# Fitting a helical minibinder to a CBS domain-containing protein

A surface that mixes greasy side chains, charges and exposed backbone poses a chemical problem. A binder must cover the nonpolar patches while supplying partners for the polar groups that it takes away from water. Our target, a CBS domain-containing protein from Neobacillus cucumis, offers such a surface, and the binder is a helical protein of 67 residues.

Target: MTTVQDIMSKDVKVCTLHEPVTAAAKIMRDINCGSVPVCEDKKVVGMITDRDIVLNCVADEKNCSSIHCHEIMTSEVITCSPETDAHECARMMSENQIRRIPVVQNGELVGMCAIGDLATVDIHINEAGDALSHISQSLQ

Starting binder: SEELRELTRETARRVVRRYPGLSFDEKVAQAREELAAANARRAEPFNLEAEPQAIGRLYKLIRKLSQ

In silico complex, binder last:
Amino acid sequence: MTTVQDIMSKDVKVCTLHEPVTAAAKIMRDINCGSVPVCEDKKVVGMITDRDIVLNCVADEKNCSSIHCHEIMTSEVITCSPETDAHECARMMSENQIRRIPVVQNGELVGMCAIGDLATVDIHINEAGDALSHISQSLQ
Amino acid sequence: SEELRELTRETARRVVRRYPGLSFDEKVAQAREELAAANARRAEPFNLEAEPQAIGRLYKLIRKLSQ
């Protein structure tokens, strides 16, 4: 059984509650991702997506450098544990239409599992393909 | 859990109503203290350190209720 701990990235880029939204956007650009955890003392308190920034900052013509992460983040964050089975993590991505899931242990962020990480293990390609198909539908 | 979400909502509403003169950050700090106190009085307290999303919910709720 392959677990999330076996495949997760341990160097997780995050932003904090009182950082400007542009800090999250720069992380998205620098590591080529669409979502960034919002943390307080290693605890995931929210999540910011590129869609959140477009819909809640750019569309409202707000200055993203003057808006803090806590102002536009979602507080409902899908997470998993290091012990989560890799197949279950793929299912969670598919069902929630997400490509990155924070890995949390005892309330603390310990890693990040991305859809690409699932493709590097001996798991069924169909599960990864299904998650990408669902995500593509939601992005359109 | 839904029970923790309701406790969080009740706490946020109470703080905004009772402390209109506090700044946003002060209201959040007050609400975190009151959530912990209310939780501690439960027969089966939630492990708030394992539920950090309650903090994110307090931020969102207090901002919404203060508008």

The binder's third helix makes most of the starting contacts, meeting the target's strand around Val45, the helix bearing His70 and the loop from Met73 to Val77. Each variant is compared with the parent, the best design so far. Every structure here, and every gain, loss or tie, is an estimate from computation, not a measurement.

## R32M/Y59F

R32M/Y59F ranks far worse than the starting design, and no reliable pose emerges. In the parent, Arg32 on the binder's second helix forms a salt bridge with target Glu40, while Tyr59 on the third rests against target Leu17 and His70 and hydrogen-bonds to His18. Methionine lacks the charge and phenylalanine the hydroxyl, so either polar loss could be responsible.

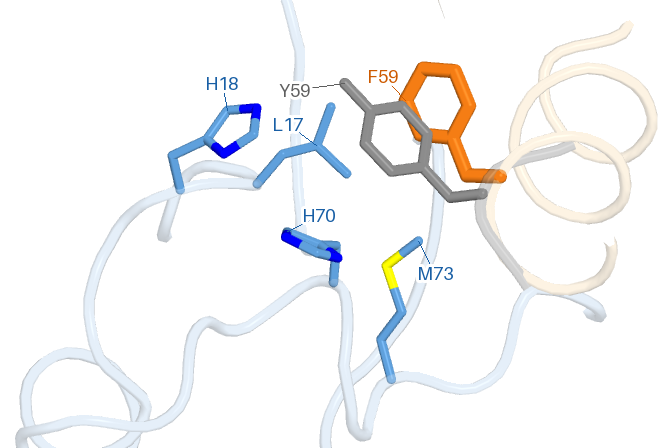
Y59F laid onto the parent's pose near target Leu17, His18, His70 and Met73, with the old side chain gray, the new one orange and target residues blue. Dashes in these pictures mark polar contacts in a single prediction; some don't hold up in repeat predictions, and the text doesn't count them.

## D25H/P52A

D25H/P52A is predicted to destabilize the complex greatly, leaving the binder's placement uncertain. Binder Asp25, in the second helix, only grazes target His18, but Pro52 in the third nestles against target Lys43, Val44 and Gly107. Alanine offers less surface and less rigidity than the proline ring, though the new histidine may share the blame.

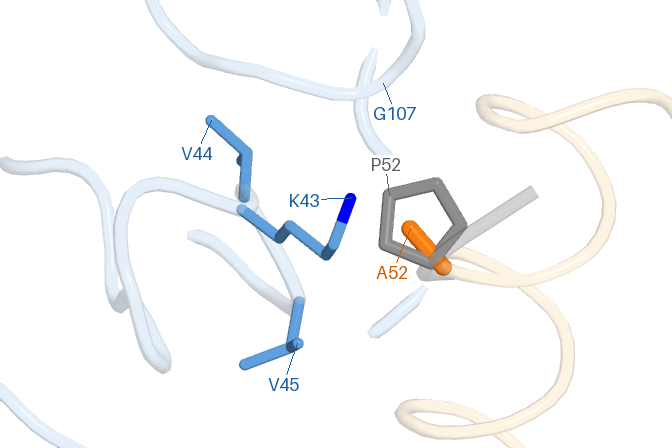
P52A superimposed on the parent's pose beside target Lys43, Val44, Val45 and Gly107.

## R32L/K60S/R63Q

By the score, R32L/K60S/R63Q is far inferior, and it yields no trustworthy structure. All three positive charges have partners on the target in the parent: Arg32 pairs with Glu40, Lys60 hydrogen-bonds to the Met73 backbone, and Arg63 engages His70 and Glu71. The replacements are shorter and neutral, but their individual costs cannot be separated.

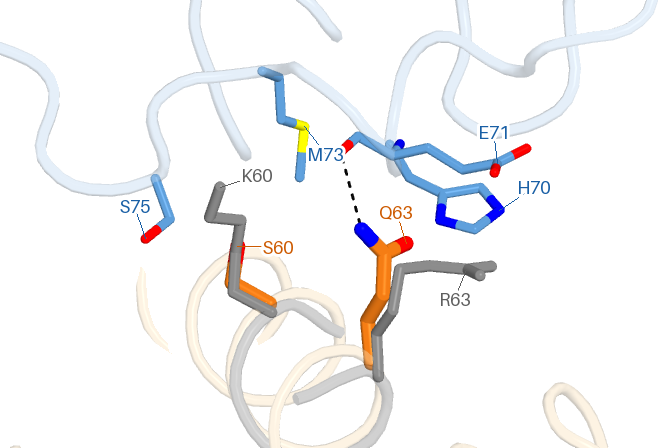
R63Q and K60S with target His70, Glu71, Met73 and Ser75.

## D25L/E49H

D25L/E49H ranks worse. Binder Leu25 merely brushes target His18 and His70. In the binder's loop, His49 keeps the backbone hydrogen bond to target Lys43 and adds packing against it, while binder Tyr59 gains packing on target His18. These contacts do not explain the decline, a reminder that extra touching need not improve a design.

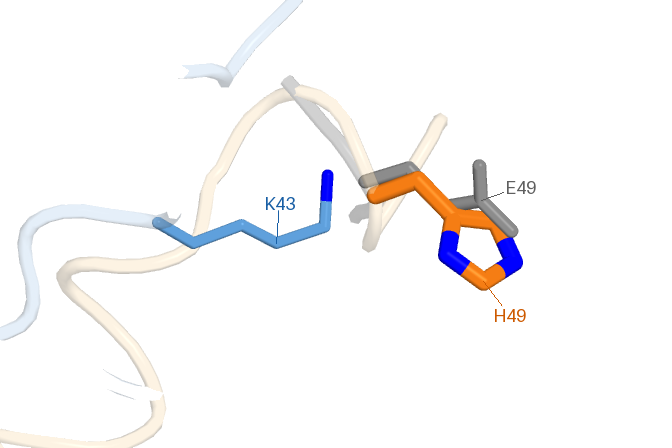
E49H next to target Lys43.

## I55W/R57Q

With I55W/R57Q, the predicted destabilization is large and the docking becomes unreliable. Both positions lie on the binder's third helix, where Ile55 sits against target Val45 and Arg57 forms a salt bridge with target Glu76. Tryptophan may be too bulky for the first site, and glutamine cannot supply the charge at the second.

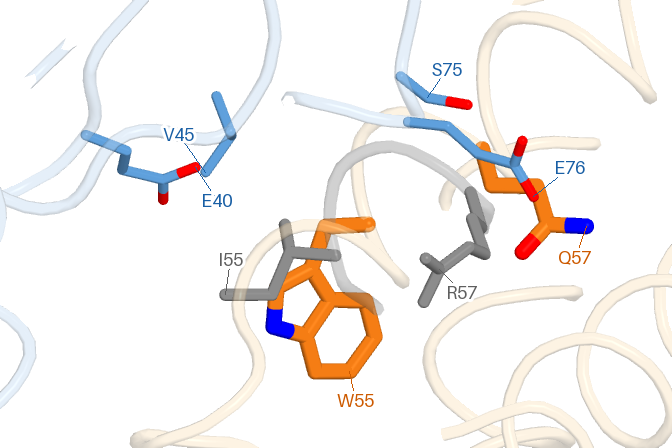
I55W and R57Q with target Glu40, Val45, Ser75 and Glu76.

## P52Y/Q53G

P52Y/Q53G ranks far below the parent, without a convincing bound arrangement. Tyrosine puts a large ring where binder Pro52 fits against the target's strand. Glycine removes the Gln53 side chain, which lies against target Val77 and hydrogen-bonds to its backbone. Crowding, lost contact and a more flexible helix are all plausible causes.

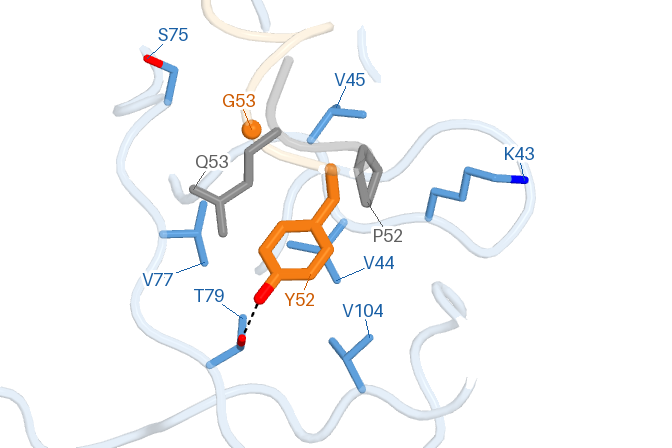
P52Y and Q53G among target Lys43, Val44, Val45, Ser75, Val77, Thr79 and Val104.

## F24L/Q53F/G56V

F24L/Q53F/G56V is much inferior by the score, and its pose cannot be trusted. The binder gives up the Phe24 ring that leans on target His70 and the Gln53 amide that bonds to the target's Val77 backbone. Binder Gly56 lightly touches target Val45, Met73 and Ser75. Such sparse contact can mean that a glycine lets a helix approach closely, in which case valine would obstruct it.

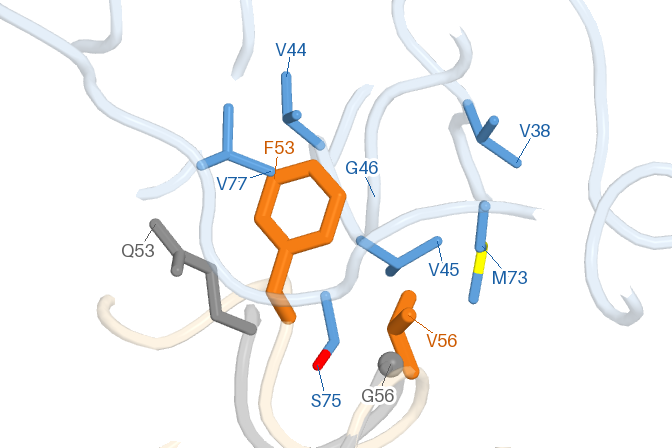
Q53F and G56V overlaid on the parent's pose, with target Val38, Val44, Val45, Gly46, Met73, Ser75 and Val77.

## R32M/E49K/G56N

The prediction for R32M/E49K/G56N is a greatly destabilized complex with no settled geometry. Binder position 32 again loses the charge that pairs with target Glu40. Lysine at 49 could repel target Lys43, and asparagine adds bulk at 56. Any of these might suffice.

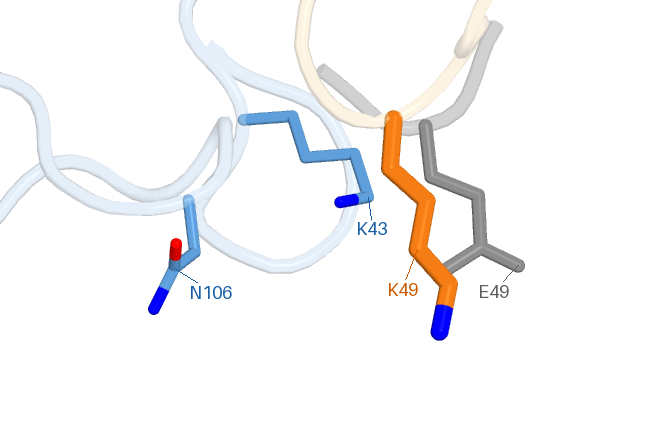
E49K placed on the parent's pose near target Lys43 and Asn106.

## R5V/E49A/K60L

R5V/E49A/K60L ranks far worse and gives no dependable pose. Valine cannot replace the salt bridge from Arg5, on the binder's first helix, to target Glu76, nor can leucine donate Lys60's hydrogen bond to the target's Met73 backbone. The cost of alanine at 49 is less clear, since the parent's bond to target Lys43 there involves backbone.

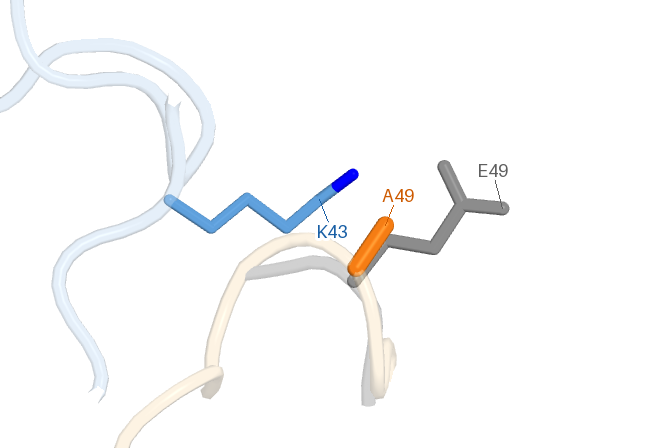
E49A beside target Lys43.

## D25R/R57M/Y59L

For D25R/R57M/Y59L, the score indicates a far inferior design, with the binding mode unresolved. Methionine removes the binder charge at 57 that pairs with target Glu76. Leucine at 59 stays hydrophobic but lacks tyrosine's flat ring for target Leu17 and His70 and its hydroxyl for His18. The effect of reversing the charge at peripheral position 25 is unknown.

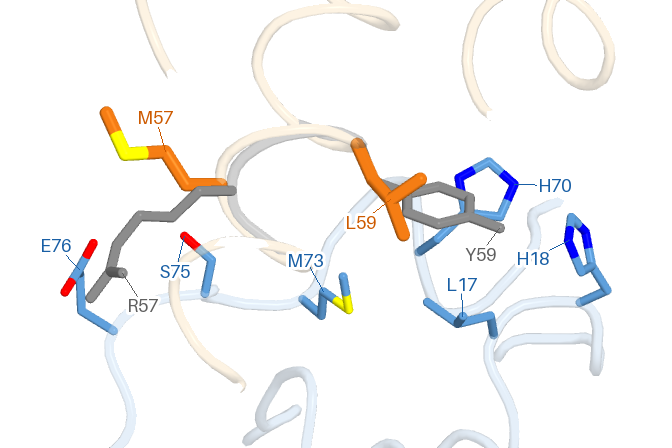
Y59L and R57M set on the parent's pose, with target Leu17, His18, His70, Met73, Ser75 and Glu76.

## Q53R/G56F

Q53R/G56F is expected to destabilize the complex severely, and no credible placement is found. The mutations enlarge side chains one turn apart on the binder's third helix. Arginine brings charge beside nonpolar target Val77, while phenylalanine needs room near target Val45, Met73 and Ser75 that glycine does not. Overcrowding is a reasonable guess.

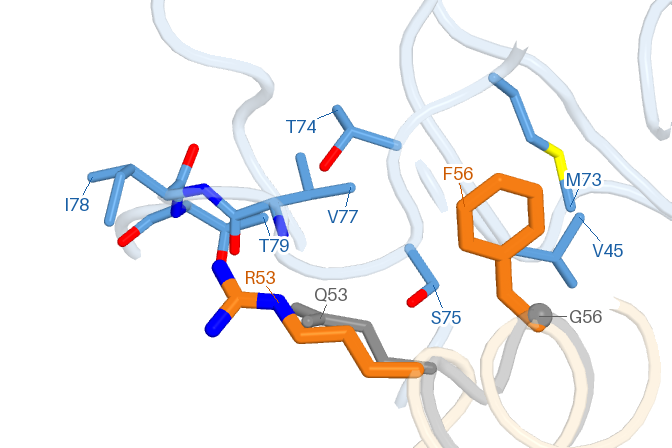
G56F and Q53R mapped onto the parent's pose near target Val45, Met73, Thr74, Ser75, Val77, Ile78 and Thr79.

## R5F/F24L/Y59N

R5F/F24L/Y59N falls far behind in the ranking, with no well-defined complex. The binder loses the Arg5 charge facing target Glu76 and both aromatic rings that contact target His70. Asparagine at 59 can still form hydrogen bonds, but probably lacks tyrosine's reach and packing surface.

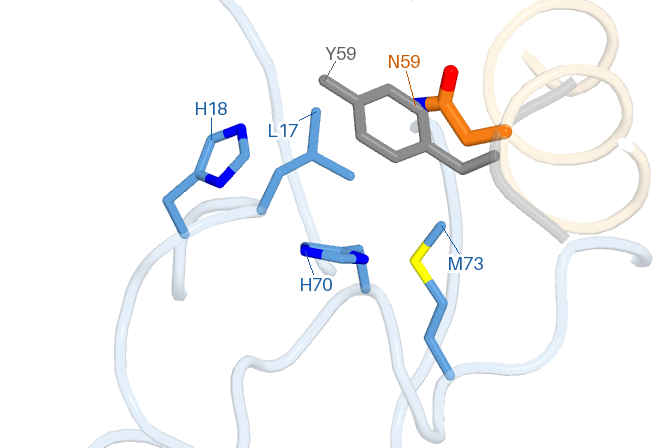
Y59N superimposed on the parent's pose beside target Leu17, His18, His70 and Met73.

## E49N/L58I

E49N/L58I ranks better and becomes the parent. Binder Asn49 only skims target Lys43, Asn106 and Gly107, in place of Glu49's backbone hydrogen bond to Lys43. Neither leucine nor isoleucine at 58, in the third helix, has a persistent target contact. The interface offers no clear explanation, so the gain may arise within the binder's own loop or helix packing.

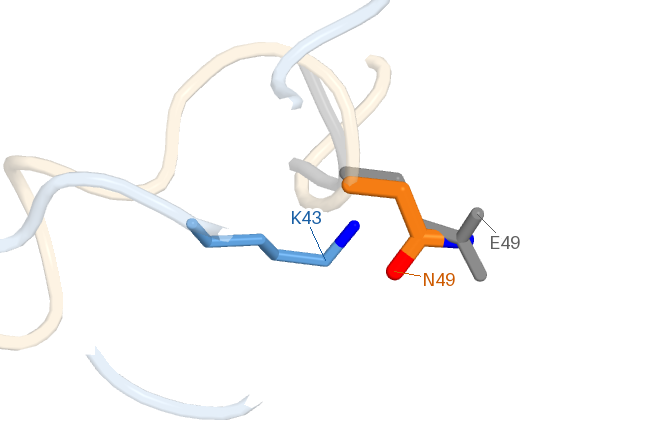
E49N alongside target Lys43.

## A50G/I55V

A50G/I55V ranks about level with the new parent and is not kept. Binder Val55 rests on target Val45 as isoleucine does, suggesting that a slightly smaller branched side chain is adequate. In the binder's loop, Ala50 grazes target Asn106 and Gly107, and glycine grazes only the latter.

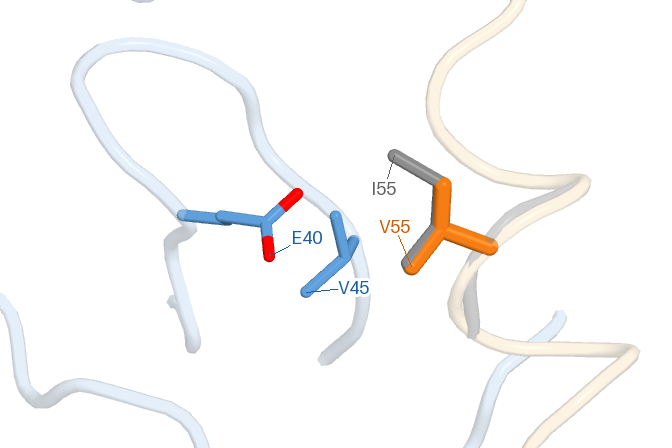
I55V near target Glu40 and Val45.

## P52S/R63P

P52S/R63P is superior by the score, and both mutations carry forward. Binder Ser52 still packs against target Lys43 and trades packing on Val44 for a hydrogen bond to its backbone. Pro63 has no lasting target contact, giving up arginine's hydrogen bonds to His70 and its packing on Glu71.

Meanwhile, binder Lys60 gains hydrogen bonds to the backbone of target His70 and Glu71, along with packing on Met73. Backbone carbonyls at the end of a helix suit a lysine's positive tip, and removing the neighboring arginine may let it settle there. Neither mutation is tested alone, so the credit stays shared.

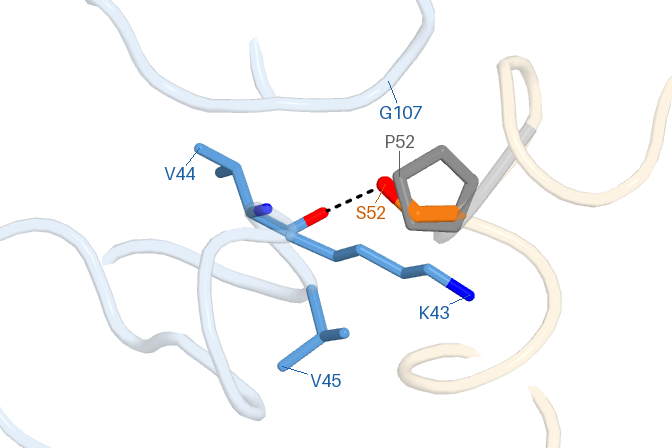
P52S with target Lys43, Val44, Val45 and Gly107.

## N49E/S52P/Q53L

N49E/S52P/Q53L is predicted to stabilize the complex and replaces the parent. Two of these mutations restore starting residues. Binder Asn49, which hydrogen-bonds to target Lys43 in the parent, gives way to a glutamate making both a backbone hydrogen bond and a salt bridge with that lysine. Pro52 exchanges serine's hydrogen bond for packing across target Lys43, Val44 and Gly107.

Binder Leu53 gives up glutamine's bond to the target's Val77 backbone but packs on both Val45 and Val77. A medium-sized aliphatic side chain plausibly suits these valines, although the gain belongs to the three changes together.

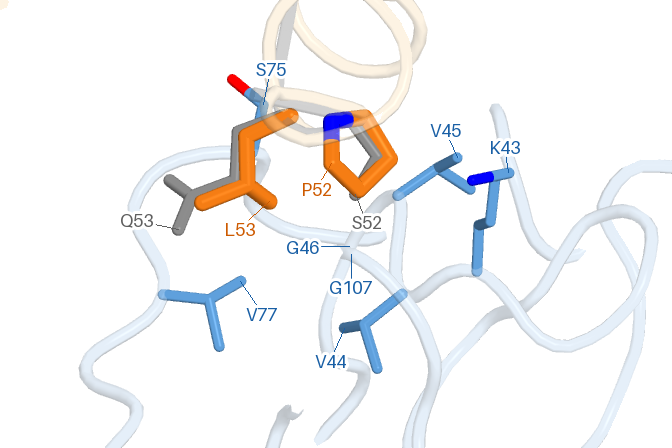
Q53L and S52P among target Lys43, Val44, Val45, Gly46, Ser75, Val77 and Gly107.

## E49V/G56A/K60T

E49V/G56A/K60T ranks far worse, and the pose is no longer reliable. Valine at binder position 49 cannot form the salt bridge with target Lys43. Threonine is probably too short to reach the backbone of target His70, Glu71 and Met73 as Lys60 does. Even alanine's methyl group may crowd position 56, but this combination cannot establish that.

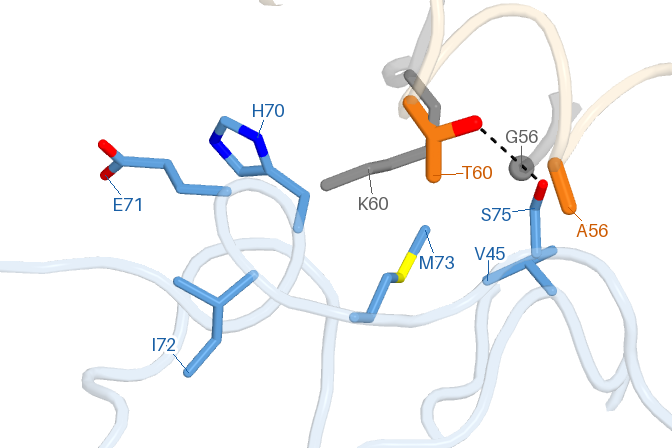
K60T and G56A near target Val45, His70, Glu71, Ile72, Met73 and Ser75.

## The resulting design

The best design overall comes from the N49E/S52P/Q53L variant and differs from the start by Q53L/L58I/R63P. It ranks far better than the starting binder, and its interface is predicted with confidence.

Final binder: SEELRELTRETARRVVRRYPGLSFDEKVAQAREELAAANARRAEPFNLEAEPLAIGRIYKLIPKLSQ

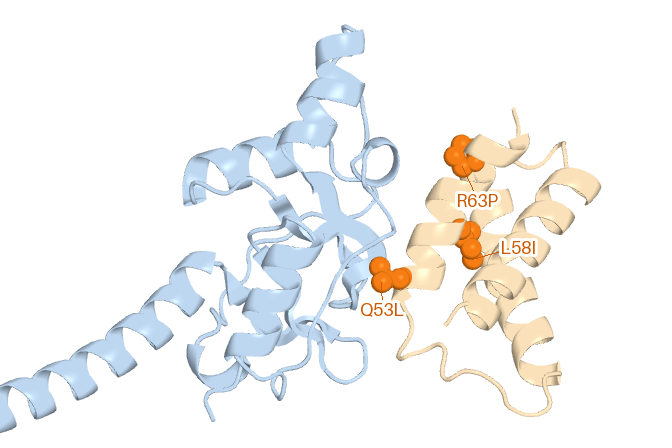
The whole final complex, with the target pale blue, the binder pale orange and side chains that differ from the start as orange spheres.

## What this target wants

The predictions favor compact nonpolar side chains along the binder's third helix: Pro52 against target Lys43, Val44 and Gly107, Leu53 across Val45 and Val77, and isoleucine or valine at 55 against Val45. Serine at 52 and glutamine at 53 are workable polar alternatives. Binder Phe24 and Tyr59 provide aromatic cover for target His70, with Tyr59 also contacting Leu17 and His18.

Around this center, the favored design has complementary charges. Binder Arg5 and Arg57 pair with target Glu76, Arg32 with Glu40, and Glu49 with Lys43, though asparagine is also tolerated at 49. Binder Lys60 supplies a long donor for the backbone of target His70, Glu71 and Met73, while the arginine at 63 appears dispensable.

The predictions discourage any side chain at binder position 56, large rings at 52, 53 or 55, replacement of the aromatics at 24 and 59, and loss of the positive charge at 5, 32, 57 or 60. Because every variant combines mutations, each warning about a single position remains an inference.